Client: The target is the FAD assembly factor SdhE from Hyphomicrobiales: MNSQDVRLKRAYYRACHRGTKEMDWMLGRFAGAALETMNHDDLTTFEELIALPEPLIDAMLKGAAHADGSMADMIARIRRHHGMDTPTA

The starting minibinder is: HHYPSEVAKKMEIRLDLINAVLEMADEGLMDEDLMKEFLEWIKESAEEMKEEVEETEDEEDKEILKEKYEEWKNKAEIFEEKVIEFVEKKKNQ

A model of the two together, with the target as the first chain:
Amino acid sequence: MNSQDVRLKRAYYRACHRGTKEMDWMLGRFAGAALETMNHDDLTTFEELIALPEPLIDAMLKGAAHADGSMADMIARIRRHHGMDTPTA
Amino acid sequence: HHYPSEVAKKMEIRLDLINAVLEMADEGLMDEDLMKEFLEWIKESAEEMKEEVEETEDEEDKEILKEKYEEWKNKAEIFEEKVIEFVEKKKNQ
Repeated sequence: MNSQDVRLKRAYYRACHRGTKEMDWMLGRFAGAALETMNHDDLTTFEELIALPEPLIDAMLKGAAHADGSMADMIARIRRHHGMDTPTA
Repeated sequence: HHYPSEVAKKMEIRLDLINAVLEMADEGLMDEDLMKEFLEWIKESAEEMKEEVEETEDEEDKEILKEKYEEWKNKAEIFEEKVIEFVEKKKNQ
């Protein structure tokens, strides 16, 4: 197994084991769908996200704190994956 | 081989993120326990950045990382001052 494969497996494991069931589900479900298609910059951004204190992750997902740059894009992708942006009437 | 562009990207992401932490502090979204959690994250990140700078051999790449590390330390100092102000306000109430 090459170092990239190890990196992806580690990122998936960390996404699934953040410490709360809600966060594990949010990040783990997204990671399962998206990790293998991430480019290098996306993977770097995702790895930084899953290393953050959970209150910051939660605040960004709820819109109480505002990320910039690639982190803002990543948060938007995660929110879209879970349908958080656009409930239909 | 080394991946200095990846390390620089990670530092840049963290620099953007500490701005979000500073915003949370300014908007009154933190209690003392949350401030302690962010202080620990800030301290751990500083140690990682220092280590990345020291481990980088290429002088041009090292200078790029040093600049980001210095910027991190400046933003960390701002957050630490906000924590001190928060604690002082609670003592004076």

Consultant: All the structures and outcomes here are computed predictions, with no experimental check behind them.

Client: What does p.Glu27Tyr do in the binder's first helix?

Consultant: Predicted binding is essentially unchanged. Glutamate only grazes the target's Ala64, and tyrosine does no more, so this position seems too peripheral for the ring to matter. The starting sequence remains the working design.

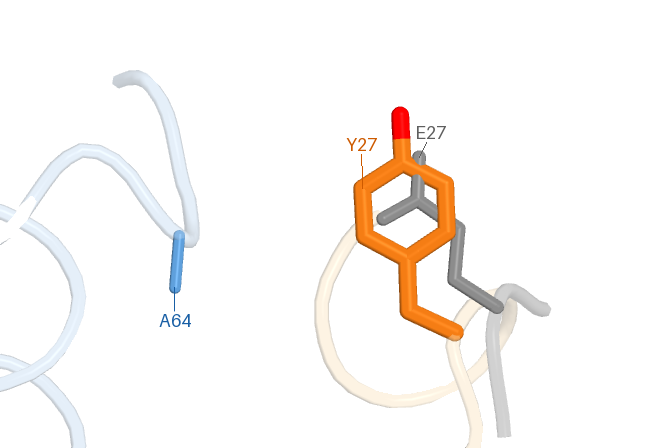
The p.Glu27Tyr substitution near target Ala64, with the old side chain gray, the new one orange and target residues blue. Only one of the repeated predictions is pictured each time, with dashes for its possible hydrogen bonds; the text follows the consensus of the predictions, so the two can differ.

Client: What about p.Glu6Tyr, p.Lys10Tyr, p.Ala20Lys and p.Trp41Phe together?

Consultant: That variant is predicted to bind far worse and is set aside. In the working design, Glu6 forms a salt bridge with target Arg7 and a hydrogen bond with His40. Binder Lys10 lies against target Glu48, Ala20 skims Leu56 and His66, and Trp41 covers Leu52 and Pro53. The variant cannot be placed reliably, and no single substitution can be blamed.

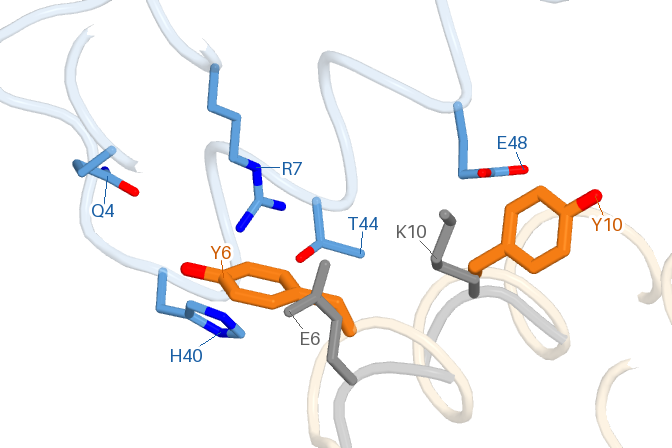
The p.Glu6Tyr and p.Lys10Tyr substitutions, overlaid on the earlier pose, near target Arg7, His40 and Glu48.

Client: How does p.Ile13Met fare in the first helix?

Consultant: Predicted binding is sharply reduced, so isoleucine stays. It nestles against the target's Thr44, Thr45 and Glu48, whereas methionine loses Thr44. Farther away, binder Val21 loses target Leu56. A compact, branched side chain probably fits this spot better than a long, flexible one.

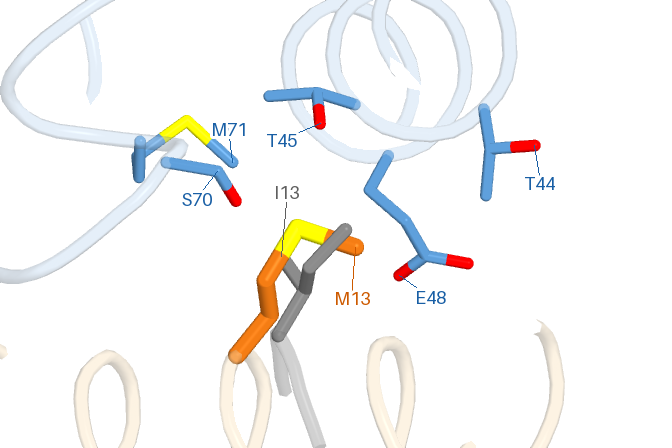
The p.Ile13Met substitution beside target Thr44, Thr45 and Glu48.

Client: And the combination of p.Lys10His, p.Arg14Lys, p.Leu29Ala and p.Trp41Asp?

Consultant: It is expected to hurt badly and is dropped. Binder Lys10 and Arg14 originally meet target Glu48, the arginine through a salt bridge, while Leu29, in a loop, just brushes target Ala64. Aspartate at binder position 41 would bring a charge to the target's nonpolar Leu52 and Pro53. That is a plausible liability, but the changes are inseparable and the variant's position is uncertain.

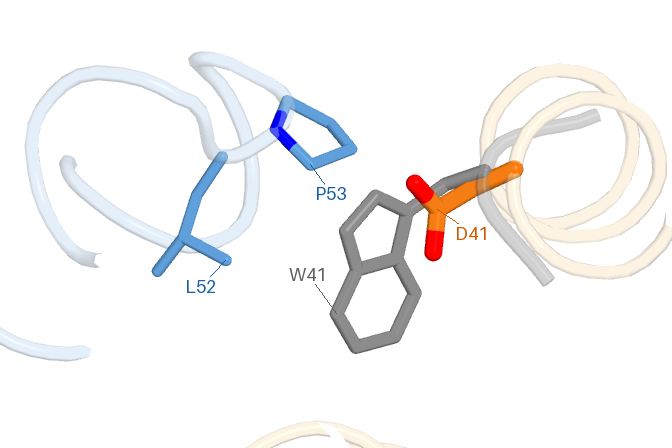
The p.Trp41Asp substitution, overlaid on the earlier pose, near target Leu52 and Pro53.

Client: What happens with p.Leu34Ile in the second helix?

Consultant: Predicted binding is improved, and this becomes the working design. Both side chains rest against the target's Pro55, and binder Glu37 actually loses its contact with target Pro53. Isoleucine's branching may suit the proline ring better, though the contacts alone don't explain the gain.

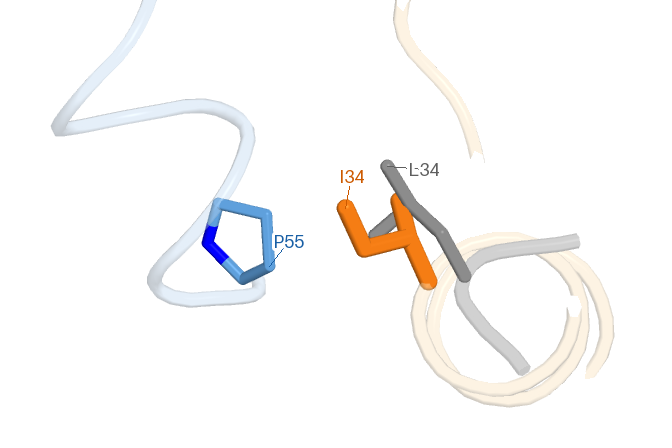
The p.Leu34Ile substitution against target Pro55.

Client: With Ile34 in place, what does p.Ala20Gly do?

Consultant: It is expected to hurt, so alanine is retained. Its methyl group in the first helix lightly touches target Leu56, Ala65 and His66, while glycine keeps only a faint contact with His66. Removing the methyl may leave a gap, and glycine also tends to destabilize helices.

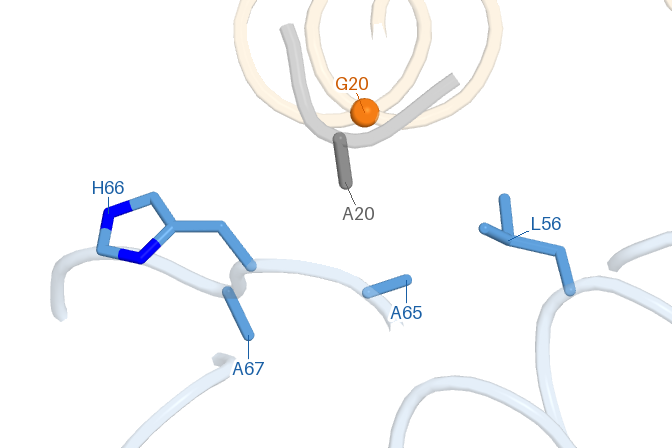
The p.Ala20Gly substitution near target Leu56, Ala65 and His66.

Client: How about p.Trp41Met in the second helix?

Consultant: The variant is predicted to bind much worse, and Trp41 stays. Tryptophan lies across the target's Leu52 and Pro53, but with methionine no dependable binding arrangement emerges. Since methionine is also nonpolar, the patch appears to need the breadth and rigidity of the indole ring.

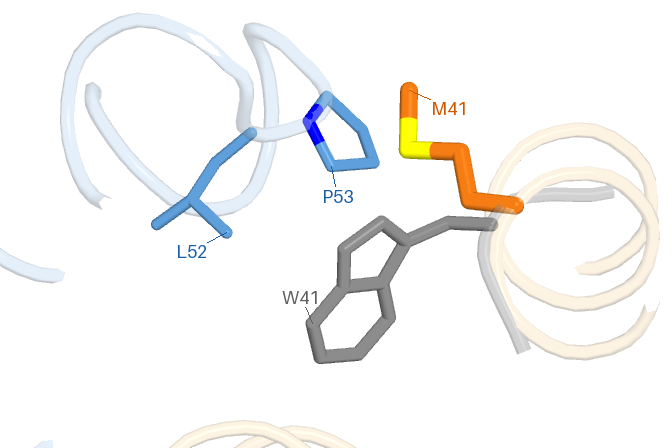
The p.Trp41Met substitution, overlaid on the earlier pose, near target Leu52 and Pro53.

Client: And p.Arg14Met in the first helix?

Consultant: Predicted binding is greatly reduced, so it is not adopted. Arginine makes a salt bridge with target Glu48, which uncharged methionine cannot do, and the modelled complex becomes uncertain. That pairing probably helps anchor the helix, although lysine's presence in an earlier combination cannot tell us whether any positive charge would suffice.

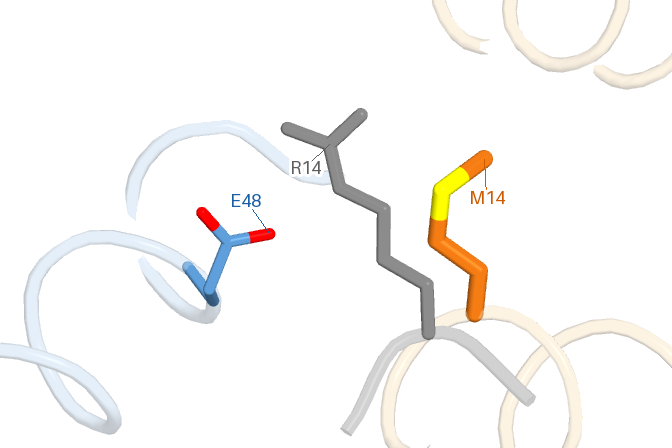
The p.Arg14Met substitution, overlaid on the earlier pose, near target Glu48.

Client: What comes of p.Lys9Arg, in the same helix?

Consultant: Predicted binding is about the same, and the working design keeps lysine. Lysine leans against target Asp41. Arginine retains that contact and adds a salt bridge to it, plus hydrogen bonds to its backbone and to target Thr45. The cost of shedding water and ordering a long side chain may cancel the value of those bonds.

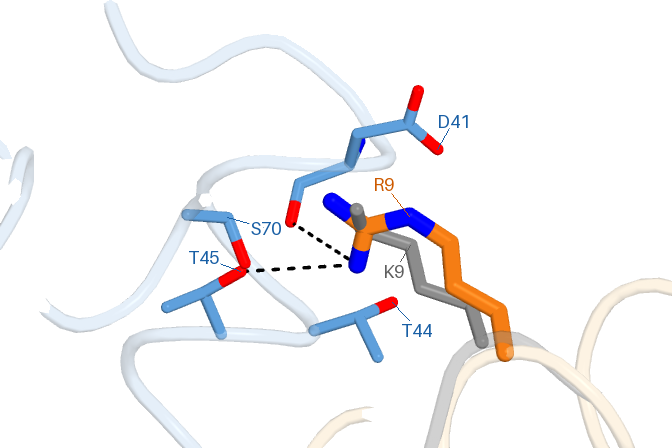
The p.Lys9Arg substitution near target Asp41 and Thr45.

Client: What does p.Lys10Tyr do on its own?

Consultant: It is expected to hurt substantially and is discarded. Lysine reaches the target's Thr44 and Glu48, while tyrosine meets only Glu48. Binder Glu6 also loses its salt bridge to target Arg7. A bulky neutral ring probably suits this acidic neighborhood less well than a flexible, positive side chain.

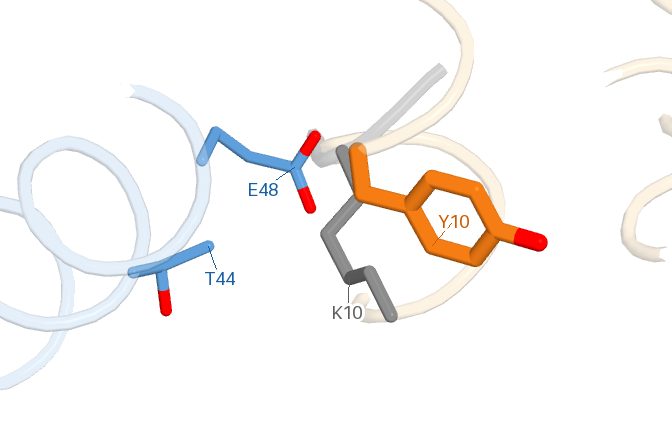
The p.Lys10Tyr substitution beside target Thr44 and Glu48.

Client: And p.Lys9Pro?

Consultant: This variant is predicted to bind worse, so Lys9 remains. Proline gives up the contact with target Asp41. Nearby, binder Glu6 loses its bridge to target Arg7 and binder Lys10 loses target Thr44, despite some gains farther along the interface. Proline lacks the backbone hydrogen that a helix uses for bonding, so it may distort this stretch.

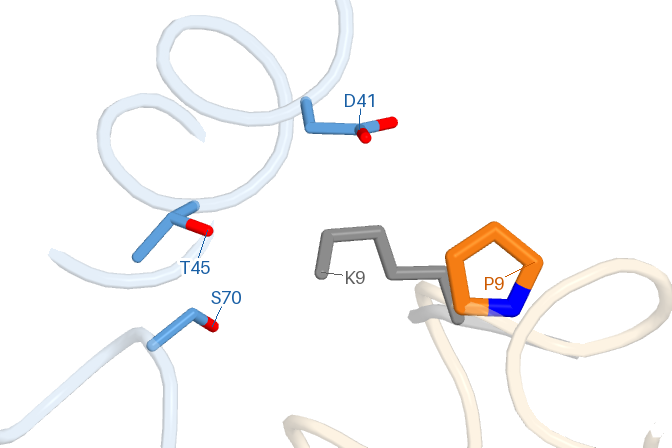
The p.Lys9Pro substitution near target Asp41.

Client: How does p.Phe38Tyr do in the second helix?

Consultant: Predicted binding is effectively unchanged, and phenylalanine stays. Either ring sits against the target's Pro53, Pro55 and Leu56. Tyrosine adds a hydrogen bond to the Leu56 backbone, but binder Met24 loses target Ala59. Nonpolar coverage seems to matter more here than the extra hydroxyl.

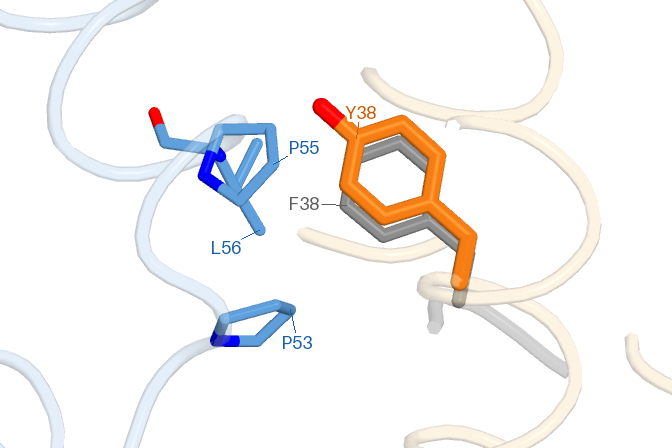
The p.Phe38Tyr substitution against target Pro53, Pro55 and Leu56.

Client: Suppose p.Lys10Glu, p.Met24Asp, p.Glu37Phe and p.Phe38Met come together?

Consultant: Predicted binding is severely reduced, and none is carried forward. Binder position 10 would now face target Glu48 with a like charge, and position 24 would bring a charge to target Ala59 and Ala65. Binder Glu37 and Phe38, which border target Pro55, change too. Charge mismatch is a reasonable suspicion, but there is no trustworthy arrangement to inspect and no way to divide the blame.

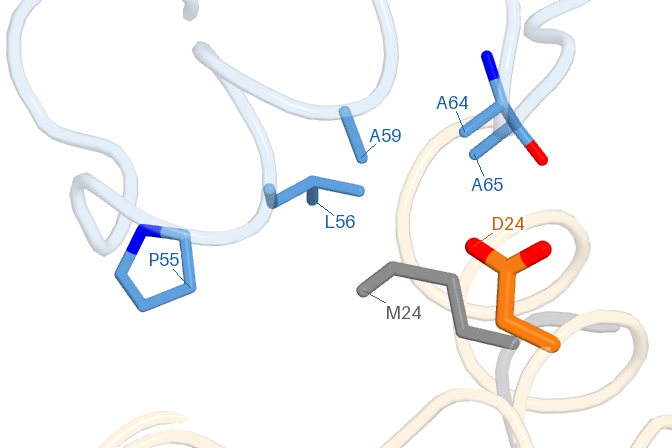
The p.Met24Asp substitution, overlaid on the earlier pose, near target Ala59 and Ala65.

Client: What about p.Lys10Arg?

Consultant: It is expected to help, and it joins Ile34 in the working design. Arginine keeps the contact with target Glu48, though it loses Thr44. Elsewhere, binder Ala20, Glu23 and Glu37 gain contacts with target Ala67, Ala65 and Pro53, respectively, while Val21 loses Leu56. Unlike tyrosine, arginine preserves the positive charge, and it may seat the helix better, but its own contacts don't account for the gain.

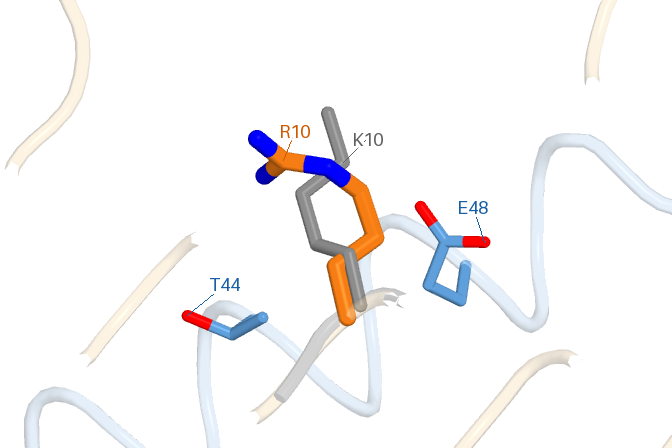
The p.Lys10Arg substitution beside target Thr44 and Glu48.

Client: What follows from p.Arg14His, p.Ile34Met, p.Glu37Trp and p.Trp41Val as a set?

Consultant: The variant is predicted to bind far worse, leaving the working design as it is. It replaces the arginine bridging to target Glu48 and the second-helix residues covering target Leu52, Pro53 and Pro55. No convincing placement results. Replacing Arg14 or Trp41 alone with methionine is already costly in the predictions, so both are suspects, though neither is isolated here.

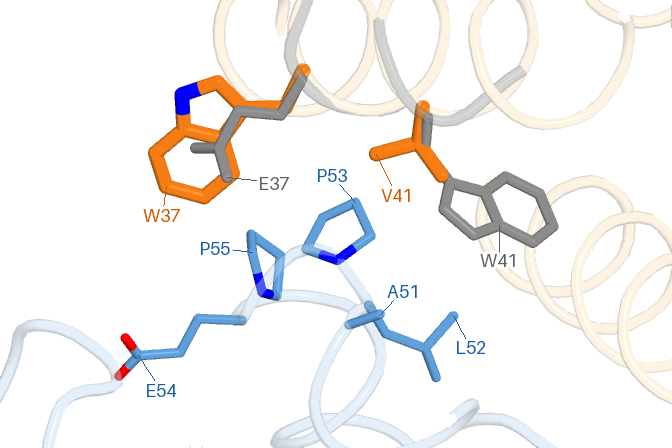
The p.Glu37Trp and p.Trp41Val substitutions, overlaid on the earlier pose, near target Leu52, Pro53 and Pro55.

Client: How does p.Ala20Gly fare now that Arg10 is present?

Consultant: Predicted binding is reduced again, so Ala20 stays. Alanine now sits against target Ala67, whereas glycine merely grazes His66. The same result in both backgrounds suggests that the methyl group is useful, whether for filling space or steadying the helix.

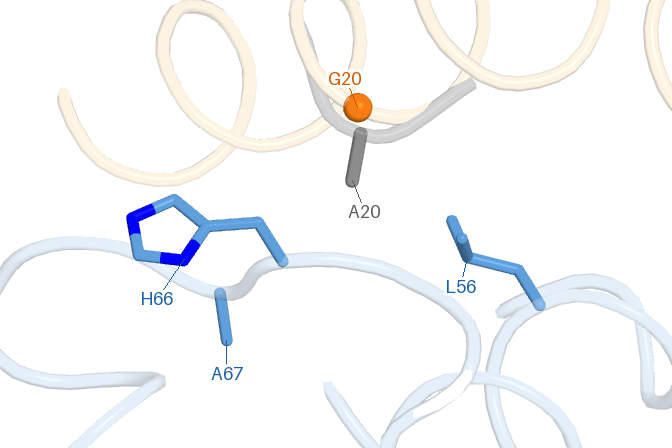
The p.Ala20Gly substitution near target His66 and Ala67.

Client: And p.Glu23Arg, p.Met24Trp, p.Phe38Leu and p.Ile42Val together?

Consultant: The variant is predicted to bind better, and all these substitutions enter the working design. At binder position 23, arginine keeps glutamate's hydrogen bond to the backbone of target His66, gives up the side-chain bond and the Ala65 contact, and gains a salt bridge with Asp68. Binder Trp24 keeps methionine's contacts with target Leu56 and Ala59 but trades Pro55 for Ala65.

Binder Leu38 meets target Pro53 and Leu56 as phenylalanine did, and position 42 has no lasting target contact either way. The new charge pair and the broad tryptophan ring are plausible contributors, but the credit belongs to the set.

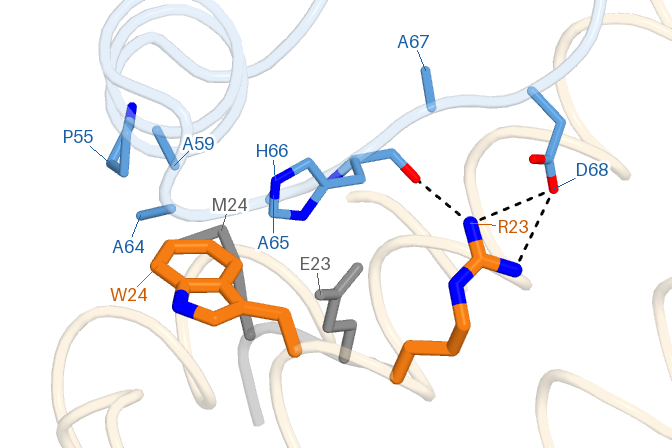
The p.Met24Trp and p.Glu23Arg substitutions near target Ala59, Ala65, His66 and Asp68.

Client: What does p.Val83Thr do in the third helix?

Consultant: Predicted binding is practically unchanged, and valine is kept. Neither residue makes a sustained contact with the target, and their similar shapes probably leave the fold undisturbed.

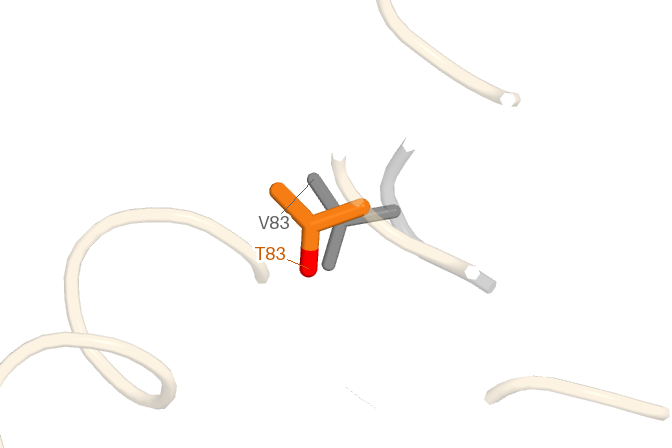
The p.Val83Thr substitution, with no target residue near enough to be drawn.

Client: And p.Asp16Gly in the first helix?

Consultant: It is expected to hurt, so Asp16 stays. Aspartate lies against target Asp68 despite their like charges, and glycine hardly reaches it. Binder Arg23 also loses its bridge to Asp68, and binder Leu38 loses target Leu56. Aspartate may help position Arg23, or glycine may simply loosen the helix.

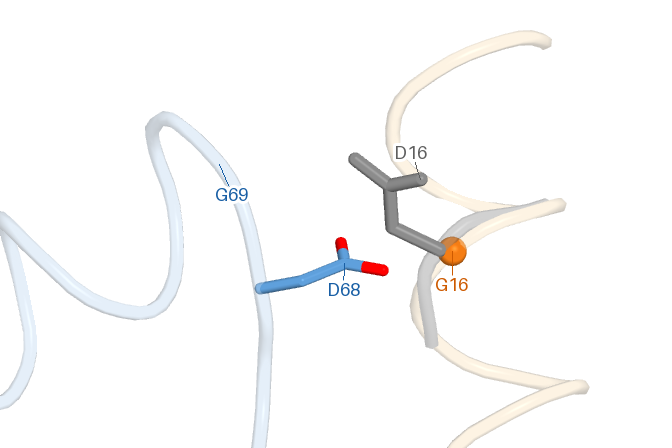
The p.Asp16Gly substitution near target Asp68.

Client: Which design comes out best overall?

Consultant: The one carrying p.Lys10Arg, p.Glu23Arg, p.Met24Trp, p.Leu34Ile, p.Phe38Leu and p.Ile42Val. It is predicted to bind far better than the start, with a confidently modelled interface. Its sequence is: HHYPSEVAKRMEIRLDLINAVLRWADEGLMDEDIMKELLEWVKESAEEMKEEVEETEDEEDKEILKEKYEEWKNKAEIFEEKVIEFVEKKKNQ

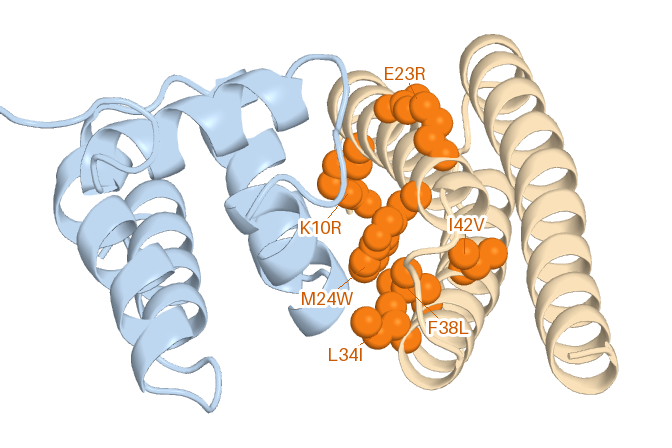
The whole final complex, with the target pale blue, the binder pale orange and side chains that differ from the start as orange spheres.

Client: So what does this target want from a binder?

Consultant: The predictions favor positive side chains facing target Glu48, where binder Arg10 and Arg14 both form salt bridges in the final model, with branched Ile13 fitted against target Thr44 and Thr45. Nearby, binder Glu6 pairs with target Arg7 and His40, and either lysine or arginine at position 9 can meet target Asp41.

They also favor nonpolar coverage of target Leu52, Pro53, Pro55 and Leu56, by a broad Trp41, a branched Ile34 and a leucine or aromatic ring at binder position 38. Binder Leu17 and Val21 contribute to that surface, though neither is varied. Toward the target loop from Ala65 to Asp68, they favor keeping binder Asp16 and Ala20, with Arg23 and Trp24 supported only as part of a group.

They disfavor methionine at binder positions 13, 14 and 41, tyrosine at 10, proline at 9, and glycine at 16 or 20. Extra hydrogen bonds alone, as with Arg9 or Tyr38, bring no clear predicted gain.